Interviewer: What chemical problem does this site pose?

Designer: The target, a RelE/ParE family toxin from a type II toxin-antitoxin system in Endozoicomonas, offers an exposed strand beside helices that mix charged and nonpolar side chains. A binder must accommodate both. All structures and outcomes here are computed estimates that only experiments could confirm.

Interviewer: We start with a 94-residue minibinder.

Target: MKVRLSVAARDDYRKIATYLDEHCPAVTDRILDTLKFNLDRLQDHPMAGNKVGRYRKIQVVGTPYVMYYLLTTSELLVVRIFHEKQKR

Starting binder: SIELKPGYSISVIVDDNSKAEELKKLVEEEAEKSGGKVDIYENKKTKRLFVFVDILDEDDMKKQRDLIEDFLKKNGLRFKLVIFLVYLKVNNNQ

How is each round judged?

Designer: Against the reference, the best design so far. Edited residues are always the binder's, and the partners they contact are the target's.

Interviewer: What happens with D39E and R48S, in strands 2 and 3?

Designer: The modelled interface deteriorates sharply. Asp39 formed a salt bridge with Arg14, and Arg48 with Asp21 and Asp29. The variant cannot be placed reliably, so neither edit can be singled out.

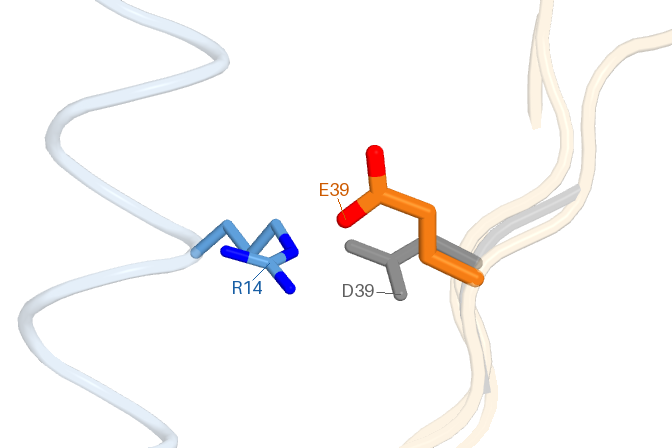
D39E near target Arg14, overlaid on the earlier pose, with old side chains gray, new ones orange and target residues blue. The close-ups each come from a single predicted structure, whose polar contacts are dashed; only those that persist from model to model count as bonds in the text.

Interviewer: And K80R with V82A, in strand 4?

Designer: That pair is inferior by the score. Arg80 adds a salt bridge to Asp29 beside the existing one to Asp33, but Ala82 loses valine's contact with Lys36. Perhaps the extra charge pairing cannot repay the lost packing.

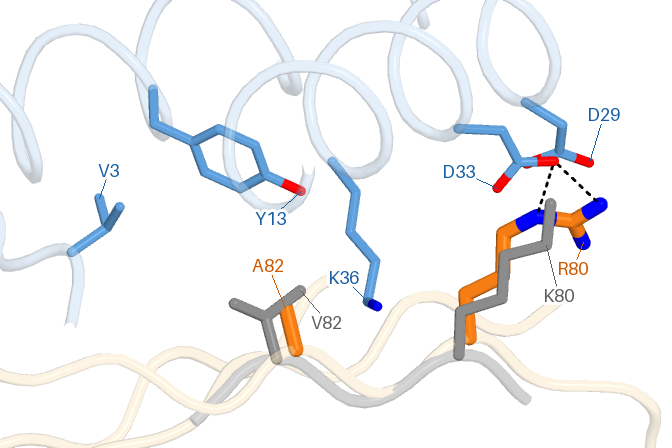
K80R and V82A with target Asp29, Asp33 and Lys36.

Interviewer: Next come Y41F in strand 2 and L85I in strand 4.

Designer: The modelled interface deteriorates greatly. Without a hydroxyl, Phe41 loses hydrogen bonds to Asp21 and Glu22. Ile85 gives up the Lys2 contact and a backbone hydrogen bond to Val3, and binder Asp39 leaves target Arg14. Either edit could be responsible.

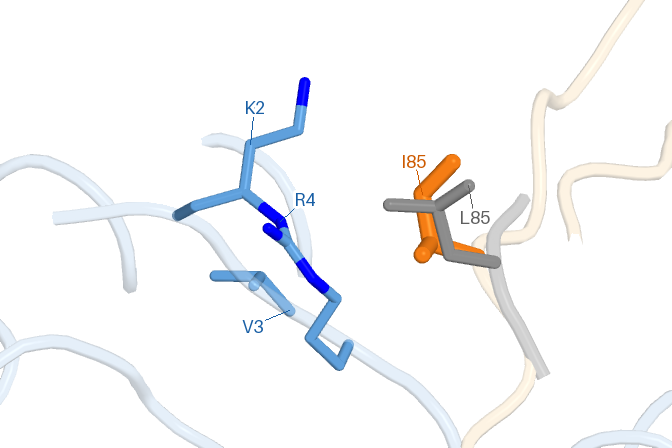
L85I with target Lys2, Val3 and Arg4.

Interviewer: What about K19E, in a loop, with V86I in strand 4?

Designer: The score is essentially unchanged. Neither residue at position 19 has a lasting target contact. The larger Ile86 reaches Arg10 as well as Val7, without evident benefit.

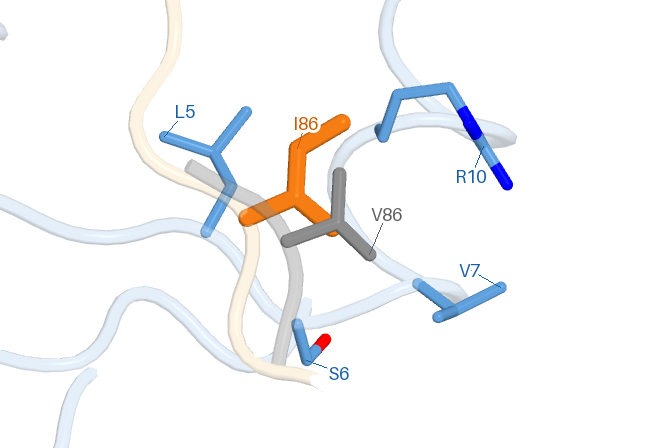
V86I with target Val7 and Arg10.

Interviewer: And K80M with L81F, both in strand 4?

Designer: The modelled interface holds level. Met80 trades the Asp33 salt bridge for packing against Leu32, Asp33 and Lys36, while position 81 still only grazes Lys36. Nonpolar contact may substitute for charge here.

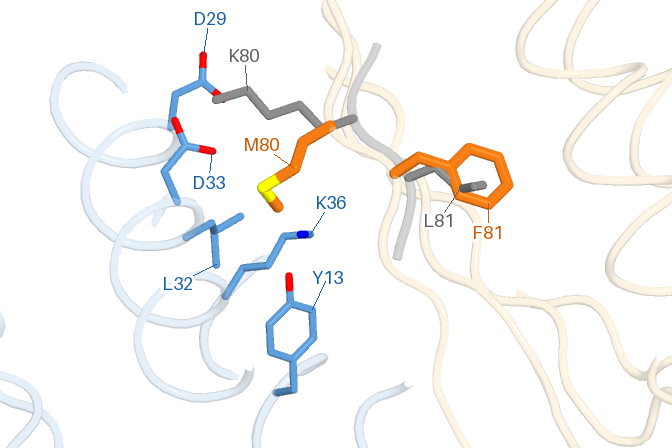
K80M and L81F with target Leu32, Asp33 and Lys36.

Interviewer: How does R48N fare with L88R, in strand 4?

Designer: The modelled interface improves, and this becomes the reference. Asn48 replaces two salt bridges with a hydrogen bond to Asp21, and Arg88 rests against Val7, which leucine only brushed. The pose shifts: binder Ser9 gains a hydrogen bond to target Arg14 as binder Asp39 lets go, and binder Asn43 gains one to the backbone of target Asp21 as binder Tyr41 loses its bond to that residue. A compact amide may suit this crowded spot, but the edits share the credit.

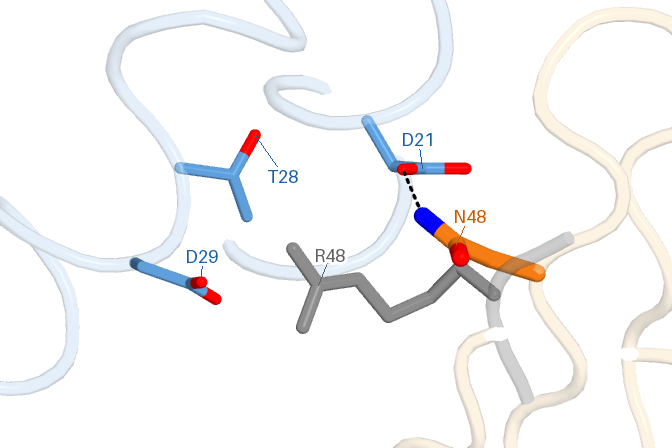
R48N with target Asp21 and Asp29.

Interviewer: From there, what about the loop edit T46V with R88K?

Designer: It is far inferior by the score, with no dependable placement. Thr46 hydrogen-bonded to Asp21 and touched Pro25, while Arg88 met Val7. Lysine preserves the charge, whereas valine removes a hydroxyl, so I suspect T46V.

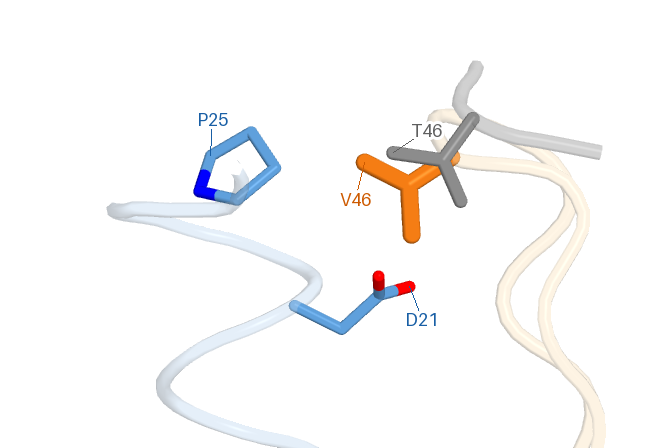
T46V overlaid on the earlier pose, with target Asp21 and Pro25.

Interviewer: Then D54W, in strand 3, with R88Q?

Designer: The modelled interface deteriorates. Asp54 paired with both Arg10 and Arg14, whereas neutral Trp54 only skims Arg10. Binder Ser9 also loses its bond to target Arg14, though binder Asp39 pairs with it again. Gln88 keeps the Val7 contact, so the missing acid is the likelier cause.

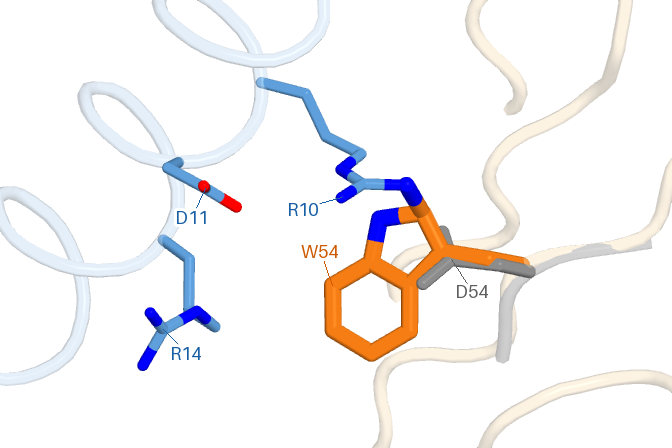
D54W with target Arg10 and Arg14.

Interviewer: What do L85M and Y87F do in strand 4?

Designer: They leave the score about where it was. Met85 keeps Lys2 but loses Arg4. Phe87 forfeits a hydrogen bond to Glu75 yet still lies against Arg4, Glu75 and Leu77. Both retain backbone bonds to Leu5, so the tyrosine hydroxyl looks dispensable.

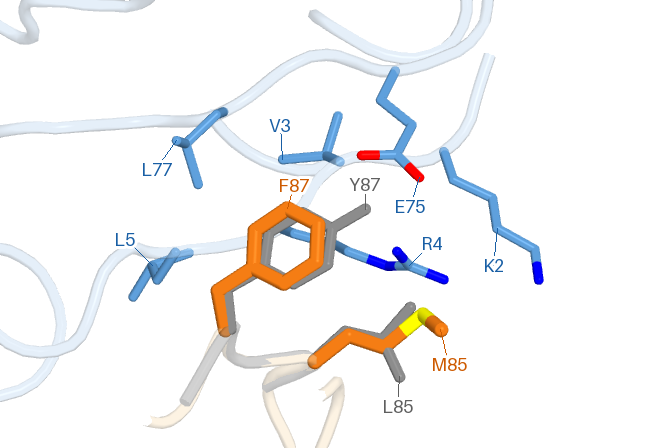
L85M and Y87F with target Lys2, Arg4, Leu5, Glu75 and Leu77.

Interviewer: And K80H with F84S, along the same strand?

Designer: The modelled interface deteriorates severely, and the binder's position becomes uncertain. Lys80 paired with Asp33, while Phe84 nestled among Leu5, Tyr13, Lys36 and Leu39. Small, polar serine cannot fill that largely nonpolar patch. Since methionine was tolerated at 80, the lost ring probably matters more.

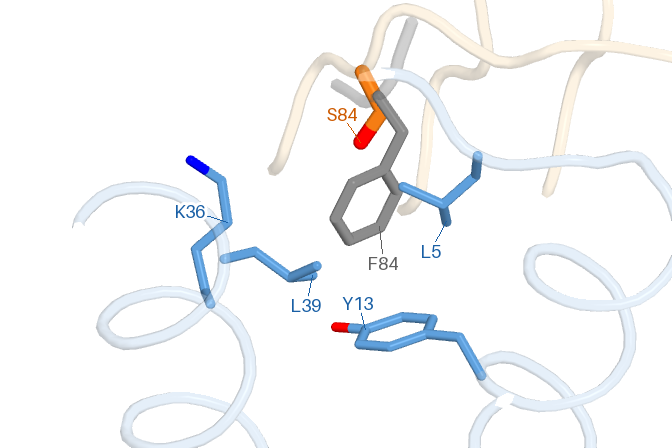
F84S overlaid on the earlier pose, with target Leu5, Tyr13, Lys36 and Leu39.

Interviewer: What about F50V and V53I in strand 3?

Designer: By the score, they are much inferior. Phe50 covered Ala17, Thr18 and Asp21, but Val50 hardly reaches the latter two. Position 53 stays marginal to Arg14, and binder Asp15 now sits near the like-charged target Asp29. Valine is probably too short to cover this helix face.

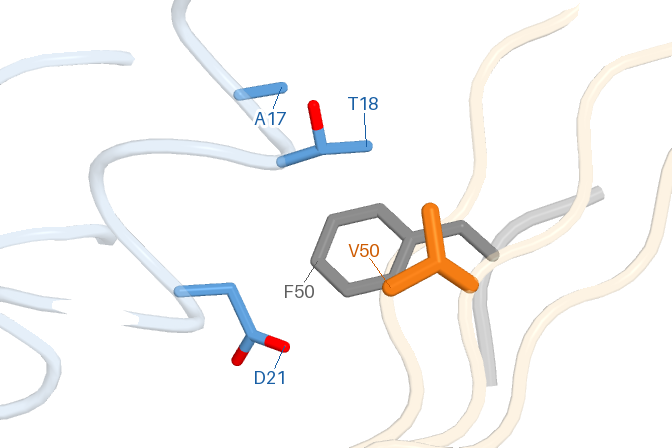
F50V with target Ala17, Thr18 and Asp21.

Interviewer: And F50R with K80Y?

Designer: The modelled interface deteriorates markedly. Arg50 gains a salt bridge to Asp21 but abandons Ala17 and Thr18, and Tyr80 swaps the Asp33 salt bridge for a hydrogen bond. Binder Tyr41 and Thr46 also lose hydrogen bonds. Charge seems a poor replacement for the ring at 50, though K80Y may contribute.

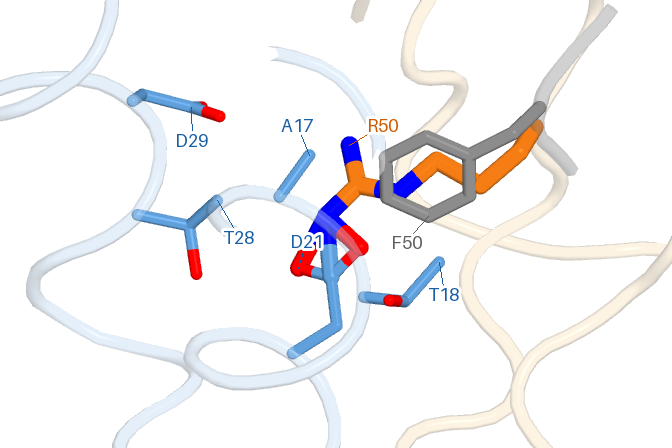
F50R with target Ala17, Thr18, Asp21 and Thr28.

Interviewer: Next, F52H in strand 3 and I83G in strand 4?

Designer: That variant is far inferior by the score and yields no trustworthy pose. Phe52 lay against Arg14 and Thr18, while Ile83 had only slight contact with Lys36. Histidine is smaller and more polar, and glycine can destabilize a strand, so either could explain it.

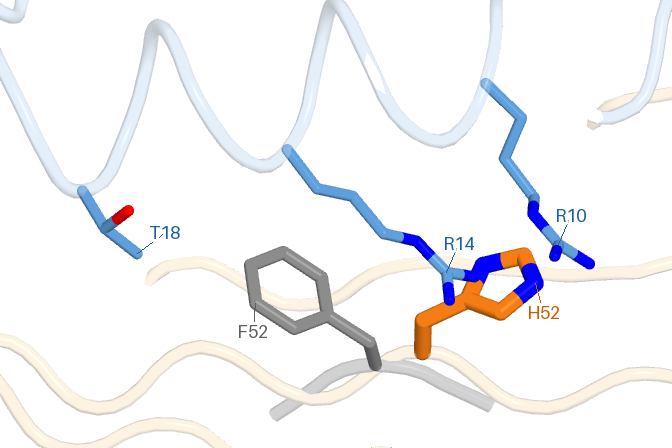
F52H overlaid on the earlier pose, with target Arg14 and Thr18.

Interviewer: How about I10W, in strand 1, with Y87Q?

Designer: The modelled interface deteriorates. Trp10 loses isoleucine's faint contact with Arg14. Gln87 hydrogen-bonds to Arg4 and keeps Leu5 and Leu77, but loses Glu75 entirely. With phenylalanine tolerated earlier, a ring may matter at 87, although bulky tryptophan could also disturb the binder.

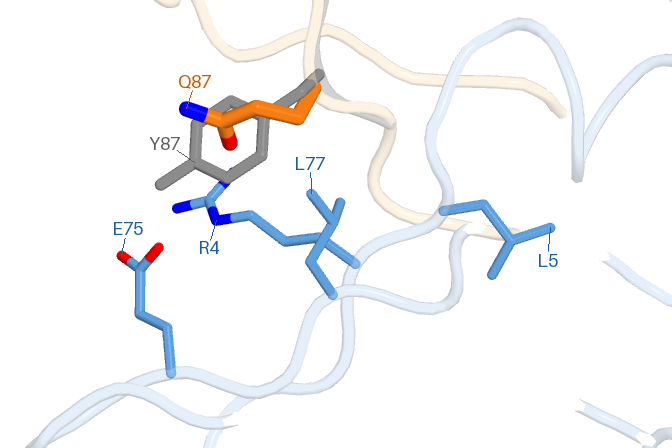
Y87Q with target Arg4, Leu5, Glu75 and Leu77.

Interviewer: And F50Y with R88K?

Designer: The score hardly moves. Tyr50 loses Thr18 but keeps a ring against Ala17 and Asp21, adding a hydrogen bond to the latter. Lys88 still meets Val7, which strengthens my suspicion of T46V in the earlier round.

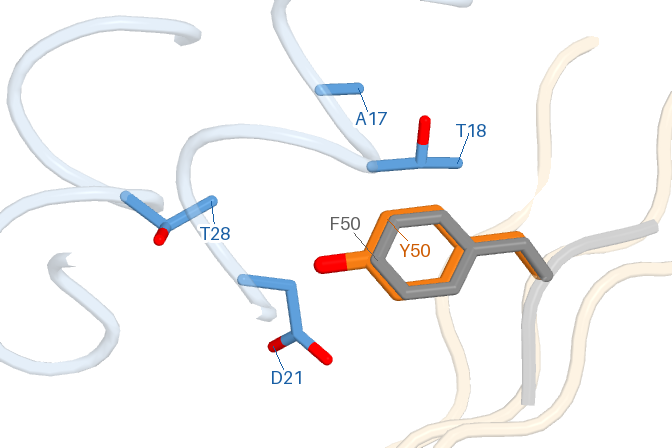
F50Y with target Ala17, Thr18 and Asp21.

Interviewer: What happens with L85Q and R88L?

Designer: The result is superior by the score and becomes the reference. Gln85 loses Arg4 but keeps Lys2 and the backbone bond to Leu5, and Leu88 only brushes Val7 and Arg10. Binder Pro6 and Lys89 gain contacts with target Arg4 and Val7, respectively, while some packing elsewhere is lost. These exchanges do not clearly explain the gain.

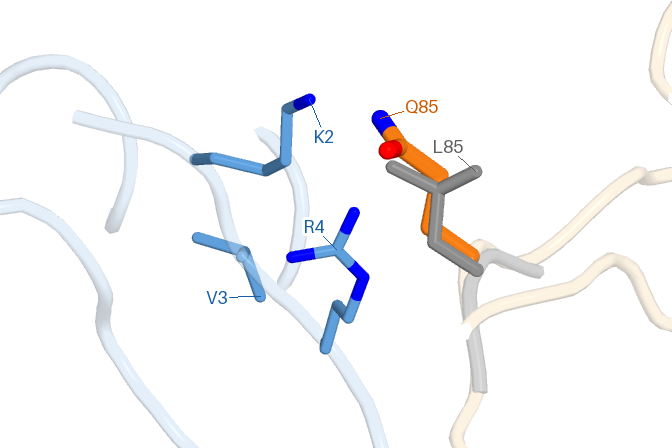
L85Q with target Lys2 and Arg4.

Interviewer: Which design comes out best overall?

Designer: That one, with a confidently predicted interface far superior to the start by the score. Position 88 is leucine again, so only R48N and L85Q remain.

Final binder: SIELKPGYSISVIVDDNSKAEELKKLVEEEAEKSGGKVDIYENKKTKNLFVFVDILDEDDMKKQRDLIEDFLKKNGLRFKLVIFQVYLKVNNNQ

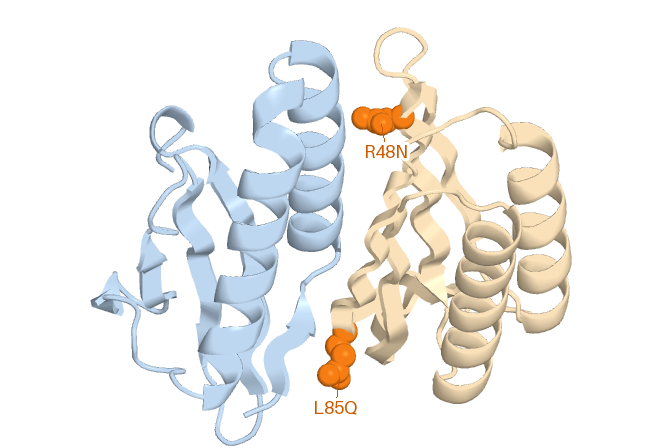
The final complex, with the target pale blue, the binder pale orange and side chains differing from the start as orange spheres.

Interviewer: So what does this target want from a binder?

Designer: The predictions favor a strand pairing with the backbone of target Leu5 through binder positions 85 and 87. They favor aromatic rings at binder 84 in the nonpolar patch, at 50 and probably 52 against the helix, and at 87 beside target Leu77. Target Asp21 suits neutral hydrogen-bond donors, namely binder Asn43, Thr46 and Asn48, while target Arg10 and Arg14 suit an acid at binder 54. Binder 88 accepts varied side chains, and 85 accommodates leucine, methionine or glutamine.

Because the edits came in pairs, these preferences are inferences. The predictions argue against shrinking the rings, removing the hydroxyl at binder 46 or the acid at 54, and giving up packing for an extra salt bridge.